# Fitting a minibinder to CheW

The target is the chemotaxis protein CheW from Gammaproteobacteria, possibly a single domain of it. CheW proteins couple bacterial chemoreceptors to the kinase CheA.

The site spans a helical face, which includes the target's Leu44, Tyr53, Trp57 and Leu61, and a neighbouring region of strands, which includes Ile95, Val170 and Thr173. Charged side chains border both.

Target sequence: MDEPIKNCWSTIGVWGTEEEKCPRLEEVLHCRNCEVYSNAGRSLLSRAIPEDYQDYWTSLLAKEKIRKSHDSTSVVVFRLGDEWLGLPTITIKEISEIRPVHGIPNSQSLVVKGLVNVRGELKLWVSMGRLLSVDKGGDTGTSALRKSFLERLVIFVKNGEQFVFPVSEVIGTHRIWKENIREVPATAANSIYSHLTGLFELEGRHVGLLDPELLFNSLQRNLV

The binder has 87 residues and four helices, and it begins as: DIEEQLLDLFLDVDDDDPDGIESALKLAKYMLEELVRSGNYEEAEIFVDLLSFFIQEIIDNFDIDIDSFNDVLGRIREIAEEILSFQ

Predicted structure:
């Protein structure tokens, strides 16, 4: 007999790409509601720490702090429409699931769109696409539905203020060596480029590194 | 390399910055969720081991009182319950 599909949520489940979907989705509607997914998560929390990791991790932590701290920066890379952008990781408070936007505070602002509740705290929901003049992207029809499961909220923090914005997907945190960050072309004349520290390549993607200070100043101007 | 990615979350955080530590822990939660969602369960196991060990390094490198430590553990427990509850 065939064994159960390992990590089914990632193959035939809501996050998978297989055309034939898990039959349990008719019942649970989303893998988040399925005991298979929940039990996998619980198993992670019951793990004992392997003994051999103590010495390895102590050495790695010391080595990495010395090697990387001066000549590199950690960046969260995300897609906004068809644009790949990054922000220094230190400016990101959290990346979370999409949540409902509440209230309609902004008859006057095209950027500030409402409030979102993140674990009991109301935060400003902003349209980074409007701020940076980014098109929605080319997703249409059935492709748009599949990609909606990749959407996330990013919480940007600067000068003690927080701004929440949706992104089309996040590809994680990446350490980028400063020598690999190229200057923005002087002839570039779009809203995105006016907010960049520089440009870098990551896994075949051209990524614009956002300047947190320029971004914050633009967001601040749109609060009033 | 998952080990490097996890360590990068804490590399730029000052030892005496509890807000930065909390943000790094919340980003670690995101990375764990993505590893599980993408089917990288063996990497998720390594990640949990590393996160647990790193929490101990935070304790050893900070002069954190017991109440602050319990708050951090409580927040990690809440994050884990969010992952588990998926309801």
């Amino acid at each position: 007999m065939d064994e159960p599909i390992k990590n089914c949520w990632s193959t035939i489940g809501v996050w998978g790409t297989e055309e034939e979907k898990c039959p349990r989705l008719e019942e649970v509607l989303h893998c988040r509601n399925c005991e298979v997914y929940s039990n996998a998560g619980r198993s992670l929390l019951s793990r004992a720490i392997p003994e051999d990791y103590q010495d390895y991790w102590t050495s790695l932590l010391a080595k990495e702090k010395i090697r990387k701290s001066h000549d590199s920066t950690s960046v969260v890379v995300f897609r906004l429409g068809d644009e790949w952008l990054g922000l220094p990781t230190i400016t990101i408070k959290e990346i979370s699931e999409i949540r409902p936007v509440h209230g309609i505070p902004n008859s006057q602002s095209l950027v500030v769109k409402g409030l979102v509740n993140v674990r009991g705290e109301l935060k400003l929901w902003v349209s980074m696409g409007r701020l940076l003049s980014v098109d929605k992207g080319g997703d249409t029809g059935t492709s748009a539905l599949r990609k909606s499961f990749l959407e996330r909220l990013v919480i940007f923090v600067k000068n003690g203020e927080q701004f929440v914005f949706p992104v089309s997907e996040v590809i994680g945190t990446h350490r980028i060596w400063k020598e690999n960050i190229r200057e923005v072309p002087a002839t570039a004349a779009n809203s995105i480029y006016s907010h960049l520290t520089g440009l870098f390549e990551l896994e075949g993607r051209h990524v614009g590194l956002l300047d947190p200070e320029l971004l914050f100043n633009s967001l601040q101007r749109n609060l009033v | 390399d998952i080990e490097e990615q996890l360590l990068d979350l804490f590399l730029d955080v000052d030892d005496d910055d509890p807000d930065g530590i909390e943000s790094a822990l919340k980003l670690a939660k995101y990375m764990l969720e993505e590893l599980v969602r993408s089917g990288n369960y063996e990497e998720a196991e390594i990640f949990v081991d590393l996160l647990s060990f790193f929490i101990q390094e935070i304790i050893d490198n900070f002069d954190i009182d017991i109440d602050s430590f319990n708050d951090v553990l409580g927040r990690i427990r809440e994050i884990a319950e969010e992952i588990l509850s998926f309801q």

All the structures and changes in binding described here come from computation, with nothing measured at the bench. Each step makes one or more replacements in the binder and compares the result with the current lead, the best design up to that point.

## The face around Trp57

What is your call on L7F/K26N: keep, cut, or indifferent? Keep; predicted binding improves, and this becomes the current lead. In helix 1, the binder's Leu7 lies against the target's Trp57, Leu60, Leu61 and Glu64, and Phe7 covers much the same patch, apart from Leu60. In helix 2, Lys26 forms a salt bridge with the target's Glu94 but sits near the like charges of Lys93 and Arg119. Asn26 gives up both the bridge and the repulsion while still touching Glu94. A broader hydrophobic side chain and relief from crowded positive charge are both plausible benefits, and the pair cannot separate them.

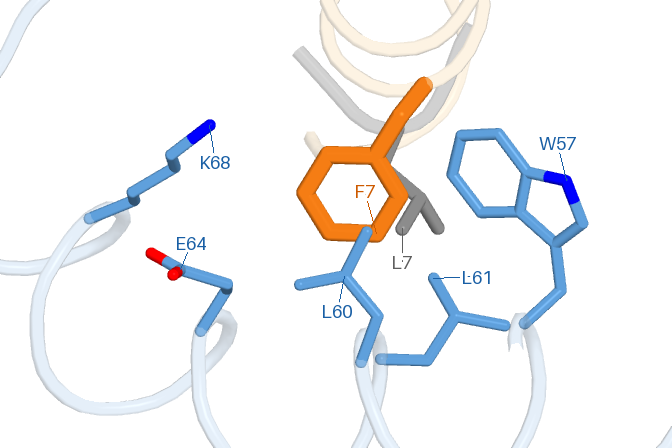
L7F is shown with the target's Trp57, Leu60, Leu61, Glu64 and Lys68, with the old side chain gray, the new one orange and target residues blue. In every panel, a dashed line is a polar contact in that particular model; some don't hold up in repeat predictions, and the text doesn't count them.

Does E57Y disrupt the binder's association with the target? No, the modelled association is promoted, and the replacement is carried forward. In the current lead, Glu57 of helix 3 has no lasting contact, whereas Tyr57 rests against the target's Leu61. An aromatic ring probably suits this hydrophobic neighbour better than a carboxylate does. The binder also shifts: its Val13 and Asp14 engage the target's Lys65, while its Glu4 loses a salt bridge to Lys68 and its Phe54 leaves Trp57.

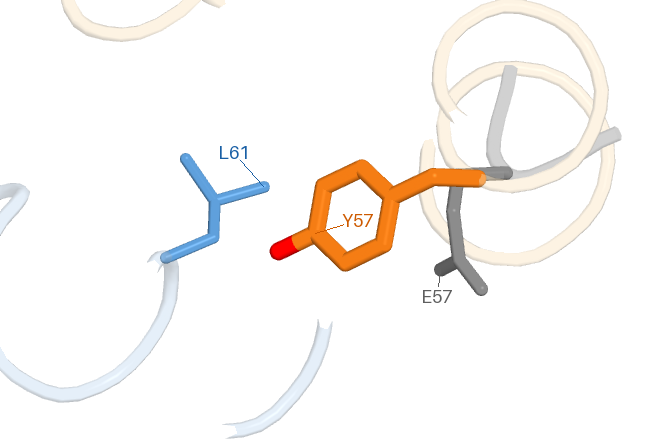
E57Y is shown with the target's Leu61.

## The edges near Leu44, Lys65 and Glu94

True or false: the I55T variant would outperform the current lead in binding the target. False, the two are predicted to roughly tie, so Ile55 stays. This helix 3 residue contacts the target's Leu44, while the smaller, more polar Thr55 only grazes Leu44 and Arg42. That hydrophobic contact seems to contribute little.

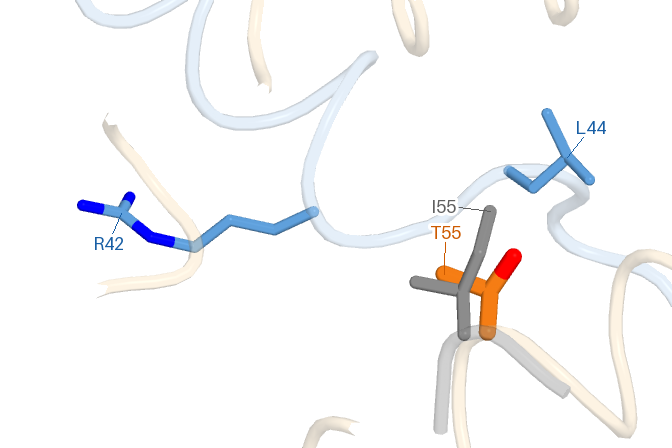
I55T is shown with the target's Arg42 and Leu44.

Would you keep D14E, cut it, or be indifferent? Indifferent; computed binding is essentially flat, and the lead is unchanged. In the loop after helix 1, Asp14 and Glu14 each form a salt bridge with the target's Lys65. A flexible lysine can presumably reach either length of acid.

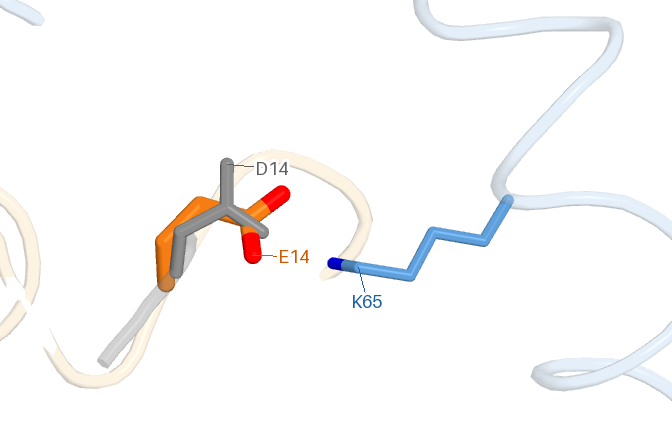
D14E is shown with the target's Lys65.

Does K29Q/I76V disrupt the association? No, it is predicted to be about the same, and neither replacement is adopted. Lys29 in helix 2 pairs with the target's Glu94, while neutral Gln29 finds no steady partner. In helix 4, Ile76 touches the target's Leu44, and Val76 touches Leu45 instead. The binder's Ala80 takes up contact with Leu44, and its Glu4 regains Lys68, so gains may be offsetting losses.

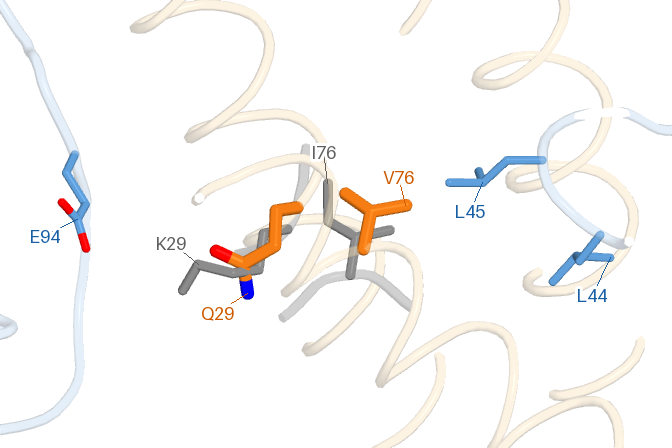
K29Q/I76V is shown with the target's Leu44, Leu45 and Glu94.

## Across the helical face and the strands

True or false: F7Y/S23T would bind better than the current lead. False, the prediction is a near tie, and the lead stands. Like Phe7 in the current lead, Tyr7 covers the target's Trp57, Leu60, Leu61 and Glu64, and it adds a hydrogen bond to the Leu60 backbone. In helix 2, Thr23 preserves the hydrogen bond from Ser23 to the target's Ile92 backbone and also touches Thr89, while the binder's Leu27 loses the target's Val76. A new hydrogen bond need not pay, perhaps because its partners must first give up water.

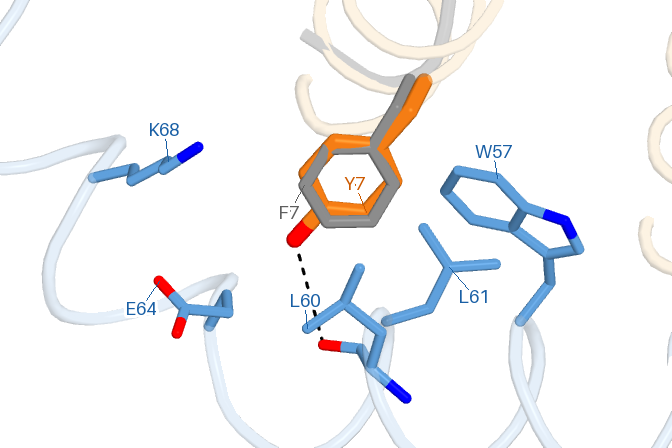
F7Y is shown with the target's Trp57, Leu60, Leu61, Glu64 and Lys68.

Make the call on E3A/R77K: keep, cut, or indifferent? Cut; predicted binding worsens. Glu3 in helix 1 touches the target's Trp57, and so does Ala3. Arg77 in helix 4 reaches the target's Ala40, but Lys77 holds no contact despite carrying the same charge. The binder moves, with Leu27 leaving the target's Val76 and Thr89, and Lys29 leaving Glu94. This rearrangement may account for the decline, though it cannot be assigned to either replacement.

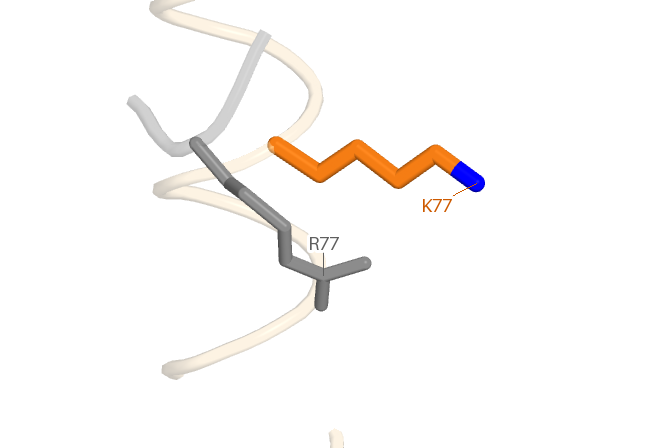
R77K is shown with the old binder laid onto the new pose, where no target residue is close enough to be drawn.

Does Y30M/L73K disrupt the association? Yes, the modelled association is severely disrupted, and the pair is dropped. Tyr30 in helix 2 spans the target's Ile95 and Val170, whereas Met30 reaches only Ile95. Leu73 in helix 4 brushes the target's Gly41 and Leu44, and Lys73 makes no stable contact. The pose changes, and the salt bridges from the binder's Lys29 to Glu94 and its Asp71 to Arg119 disappear. Losing the broad ring could weaken the hold on the strands, and exchanging a leucine for a charge could unsettle the binder's own packing. Either or both may be responsible.

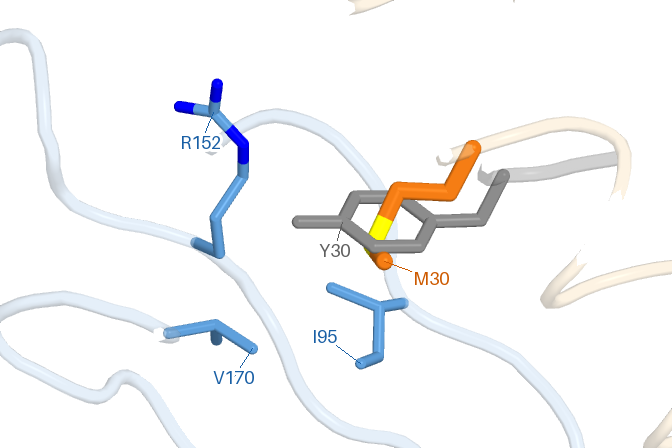
Y30M is shown with the target's Ile95, Arg152 and Val170.

True or false: V13T/L50F would outperform the current lead. False, it is expected to underperform and is set aside. Loop residue 13 hydrogen-bonds through its backbone to the target's Lys65 as either valine or threonine. Residue 50 in helix 3 meets the target's Tyr53 and Trp57 as either leucine or phenylalanine. These unchanged contacts do not explain the result.

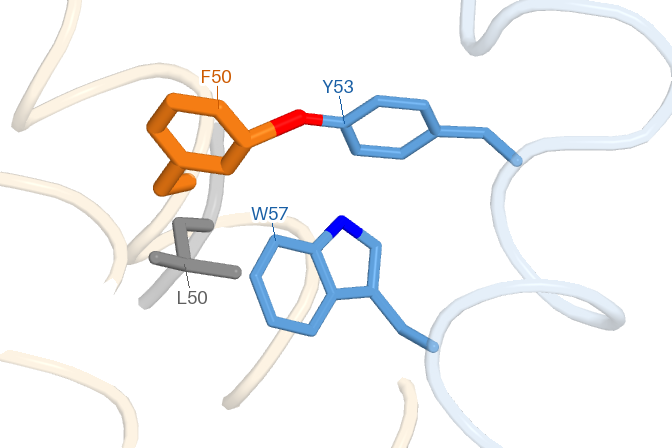
L50F is shown with the target's Tyr53 and Trp57.

Is I66T one to keep, to cut, or to be indifferent about? Cut; computed binding worsens. Ile66 in helix 4 only skims the target's Arg42, and Thr66 has no regular contact. Elsewhere, the binder's Leu27 loses the target's Val76 and Thr89, and its Lys29 loses Glu94. So little is lost at the site itself that the effect may be indirect, with isoleucine helping to hold the binder's helices in place.

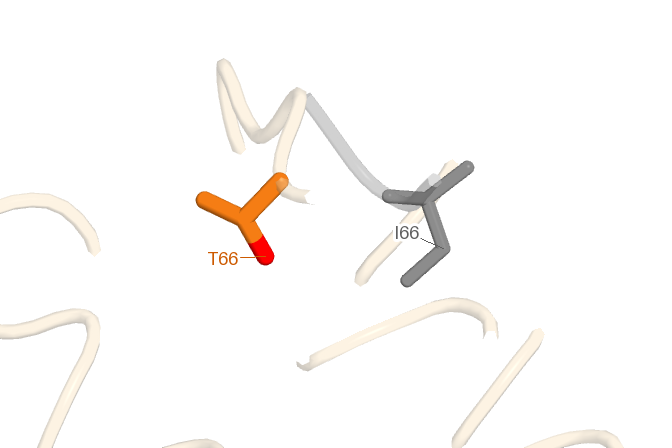
I66T is shown with the old binder laid onto the new pose, with no target residue near enough to be drawn.

## Around Lys65 and Arg119

Does F10H/V13I disrupt the association? Yes, it is predicted to weaken, so the lead stays. Phe10 in helix 1 has only a glancing contact with the target's Lys65, while His10 settles against Leu61. Ile13 loses the backbone hydrogen bond that Val13 makes to Lys65. The binder's Asp14 also releases Lys65, and its Phe54 leaves Leu61. These losses may outweigh the new contacts. Both variants that replace Val13 fare worse, but each carries another replacement, so valine's importance remains unsettled.

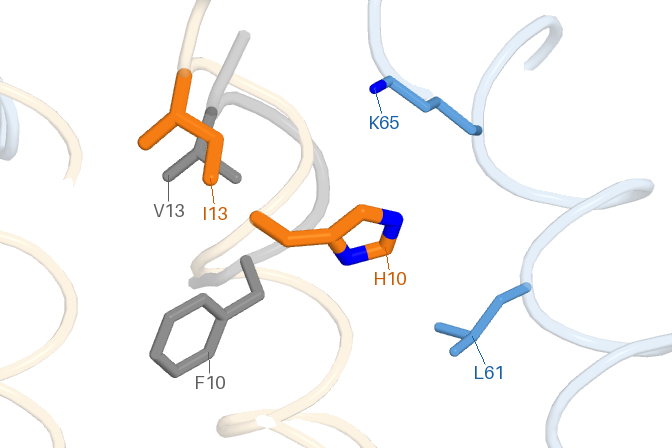
F10H/V13I is shown with the target's Leu61 and Lys65.

True or false: R75E would outperform the current lead. False, the two come out about level in the prediction, and Arg75 remains. This helix 4 arginine lies against the target's Arg119, so reversing its charge looks attractive. Yet Glu75 hardly reaches Arg119, and the binder's Asp71 loses its salt bridge to that residue. Relief from repulsion may be cancelled by the lost attraction.

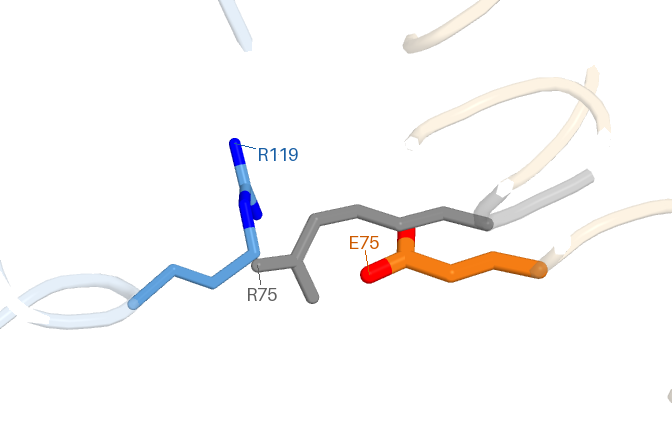
R75E is shown with the target's Arg119.

## The surface around Thr89 and Ile92

Keep, cut, or indifferent: where does L9P/I59E fall? Keep; predicted binding improves, making this the current lead. Leu9 in helix 1 rests on the target's Thr89, while Pro9 only brushes Ser74, Thr89 and Thr173. Ile59 in helix 3 grazes the target's Arg42, and Glu59 has no steady contact. The gains appear elsewhere: the binder's Asp12 hydrogen-bonds to the Ser74 backbone, its Met31 meets Thr173, and its Ser52 hydrogen-bonds to Arg47. Meanwhile, its Phe7 leaves Glu64 and its Asp14 leaves Lys65. Proline may reshape helix 1 to allow a better fit, but its effect is not isolated from that of Glu59.

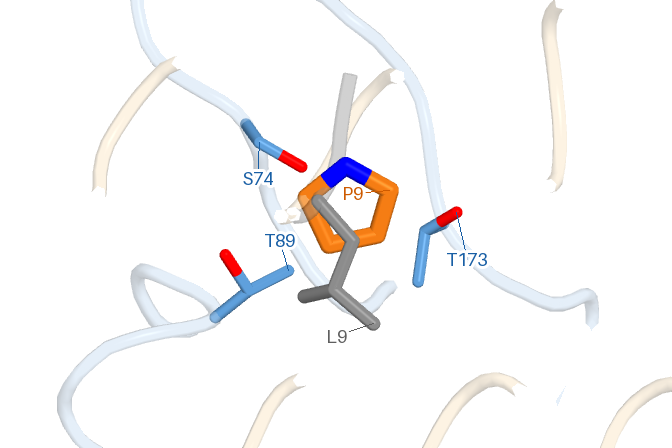
L9P is shown with the target's Ser74, Thr89 and Thr173.

Does L27I disrupt the association? No, the computed association is essentially unaffected, and Leu27 is retained. From helix 2, this leucine touches the target's Val76, Thr89, Ile95 and Thr173. Ile27 keeps just Thr89 and Ile95, and the binder's Ser52 loses its bond to Arg47. A hydrophobic side chain over Thr89 and Ile95 appears sufficient, whichever way it branches.

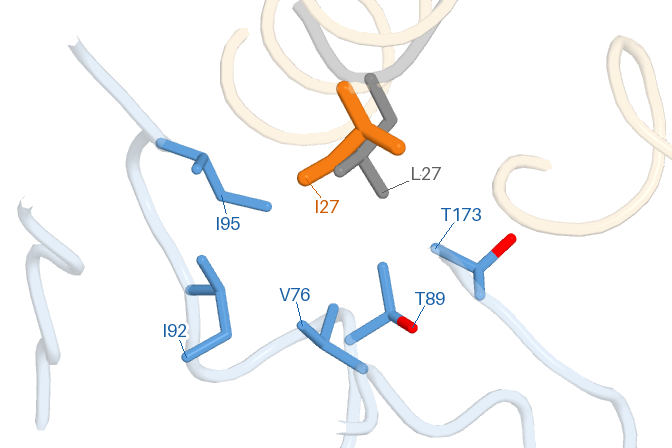
L27I is shown with the target's Val76, Thr89, Ile92, Ile95 and Thr173.

True or false: S23G would outperform the current lead. True, it is predicted to bind better, and it is kept. Ser23 hydrogen-bonds to the target's Ile92 backbone, while Gly23 only lightly touches Ile92 and Lys93. In helix 3, Ser52 trades the target's Arg47 for Leu45, and Ile55 leaves Leu45. The hydrogen bond at position 23 seems dispensable. Removing the side chain may let helix 2 settle more comfortably, although the contacts do not establish this.

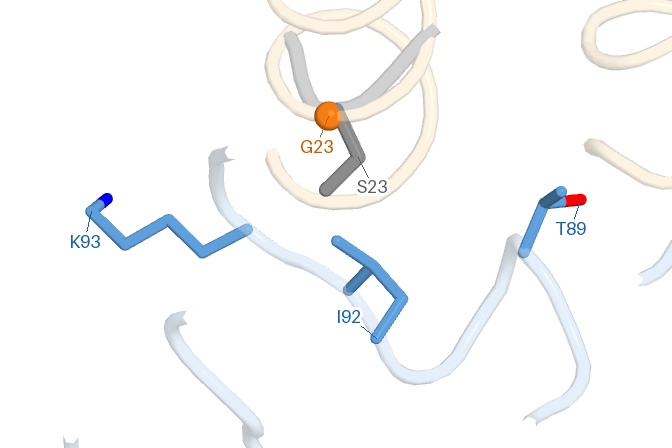
S23G is shown with the target's Thr89, Ile92 and Lys93.

## The assembled interface

The best design overall carries L7F/L9P/S23G/K26N/E57Y/I59E. It is predicted to bind far better than the starting design, and its interface is modelled with confidence.

Its sequence is: DIEEQLFDPFLDVDDDDPDGIEGALNLAKYMLEELVRSGNYEEAEIFVDLLSFFIQYIEDNFDIDIDSFNDVLGRIREIAEEILSFQ

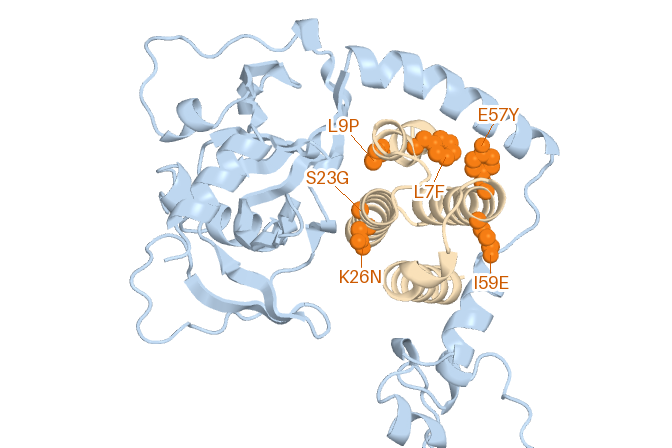
The whole final complex is shown with the target pale blue, the binder pale orange and the side chains that differ from the start as orange spheres.

## What CheW wants from a binder

On the helical face, the predictions favor aromatic and hydrophobic cover around the target's Trp57. The binder's Phe7, Leu50, Phe53, Phe54 and Tyr57 provide it. Tyrosine at position 57 has the clearest support, since it improves predicted binding on its own, and in the best design it lies along the target's Ile49, Gln54, Trp57, Thr58 and Leu61 and hydrogen-bonds to Thr58.

On the strands, the predictions favor leucine or isoleucine at binder position 27 and glycine at 23. The best design also has Tyr30 across the target's Ile95 and Val170, neutral Asn26 beside Lys93, and Pro9 with Glu59, though these choices are tested only in pairs.

Around the edge, complementary charges link the binder's Glu4 to Lys68, Asp8 and Asp12 to Arg175, Glu34 to Arg152, and Asp49 to Arg47. Tuning charged residues at positions 14 and 75 brings no predicted gain.

The predictions argue most strongly against Y30M/L73K, and also against E3A/R77K, V13T/L50F and F10H/V13I. They disfavor threonine in place of Ile66 too, so be wary of making a hydrophobic residue polar merely because it has little contact with the target.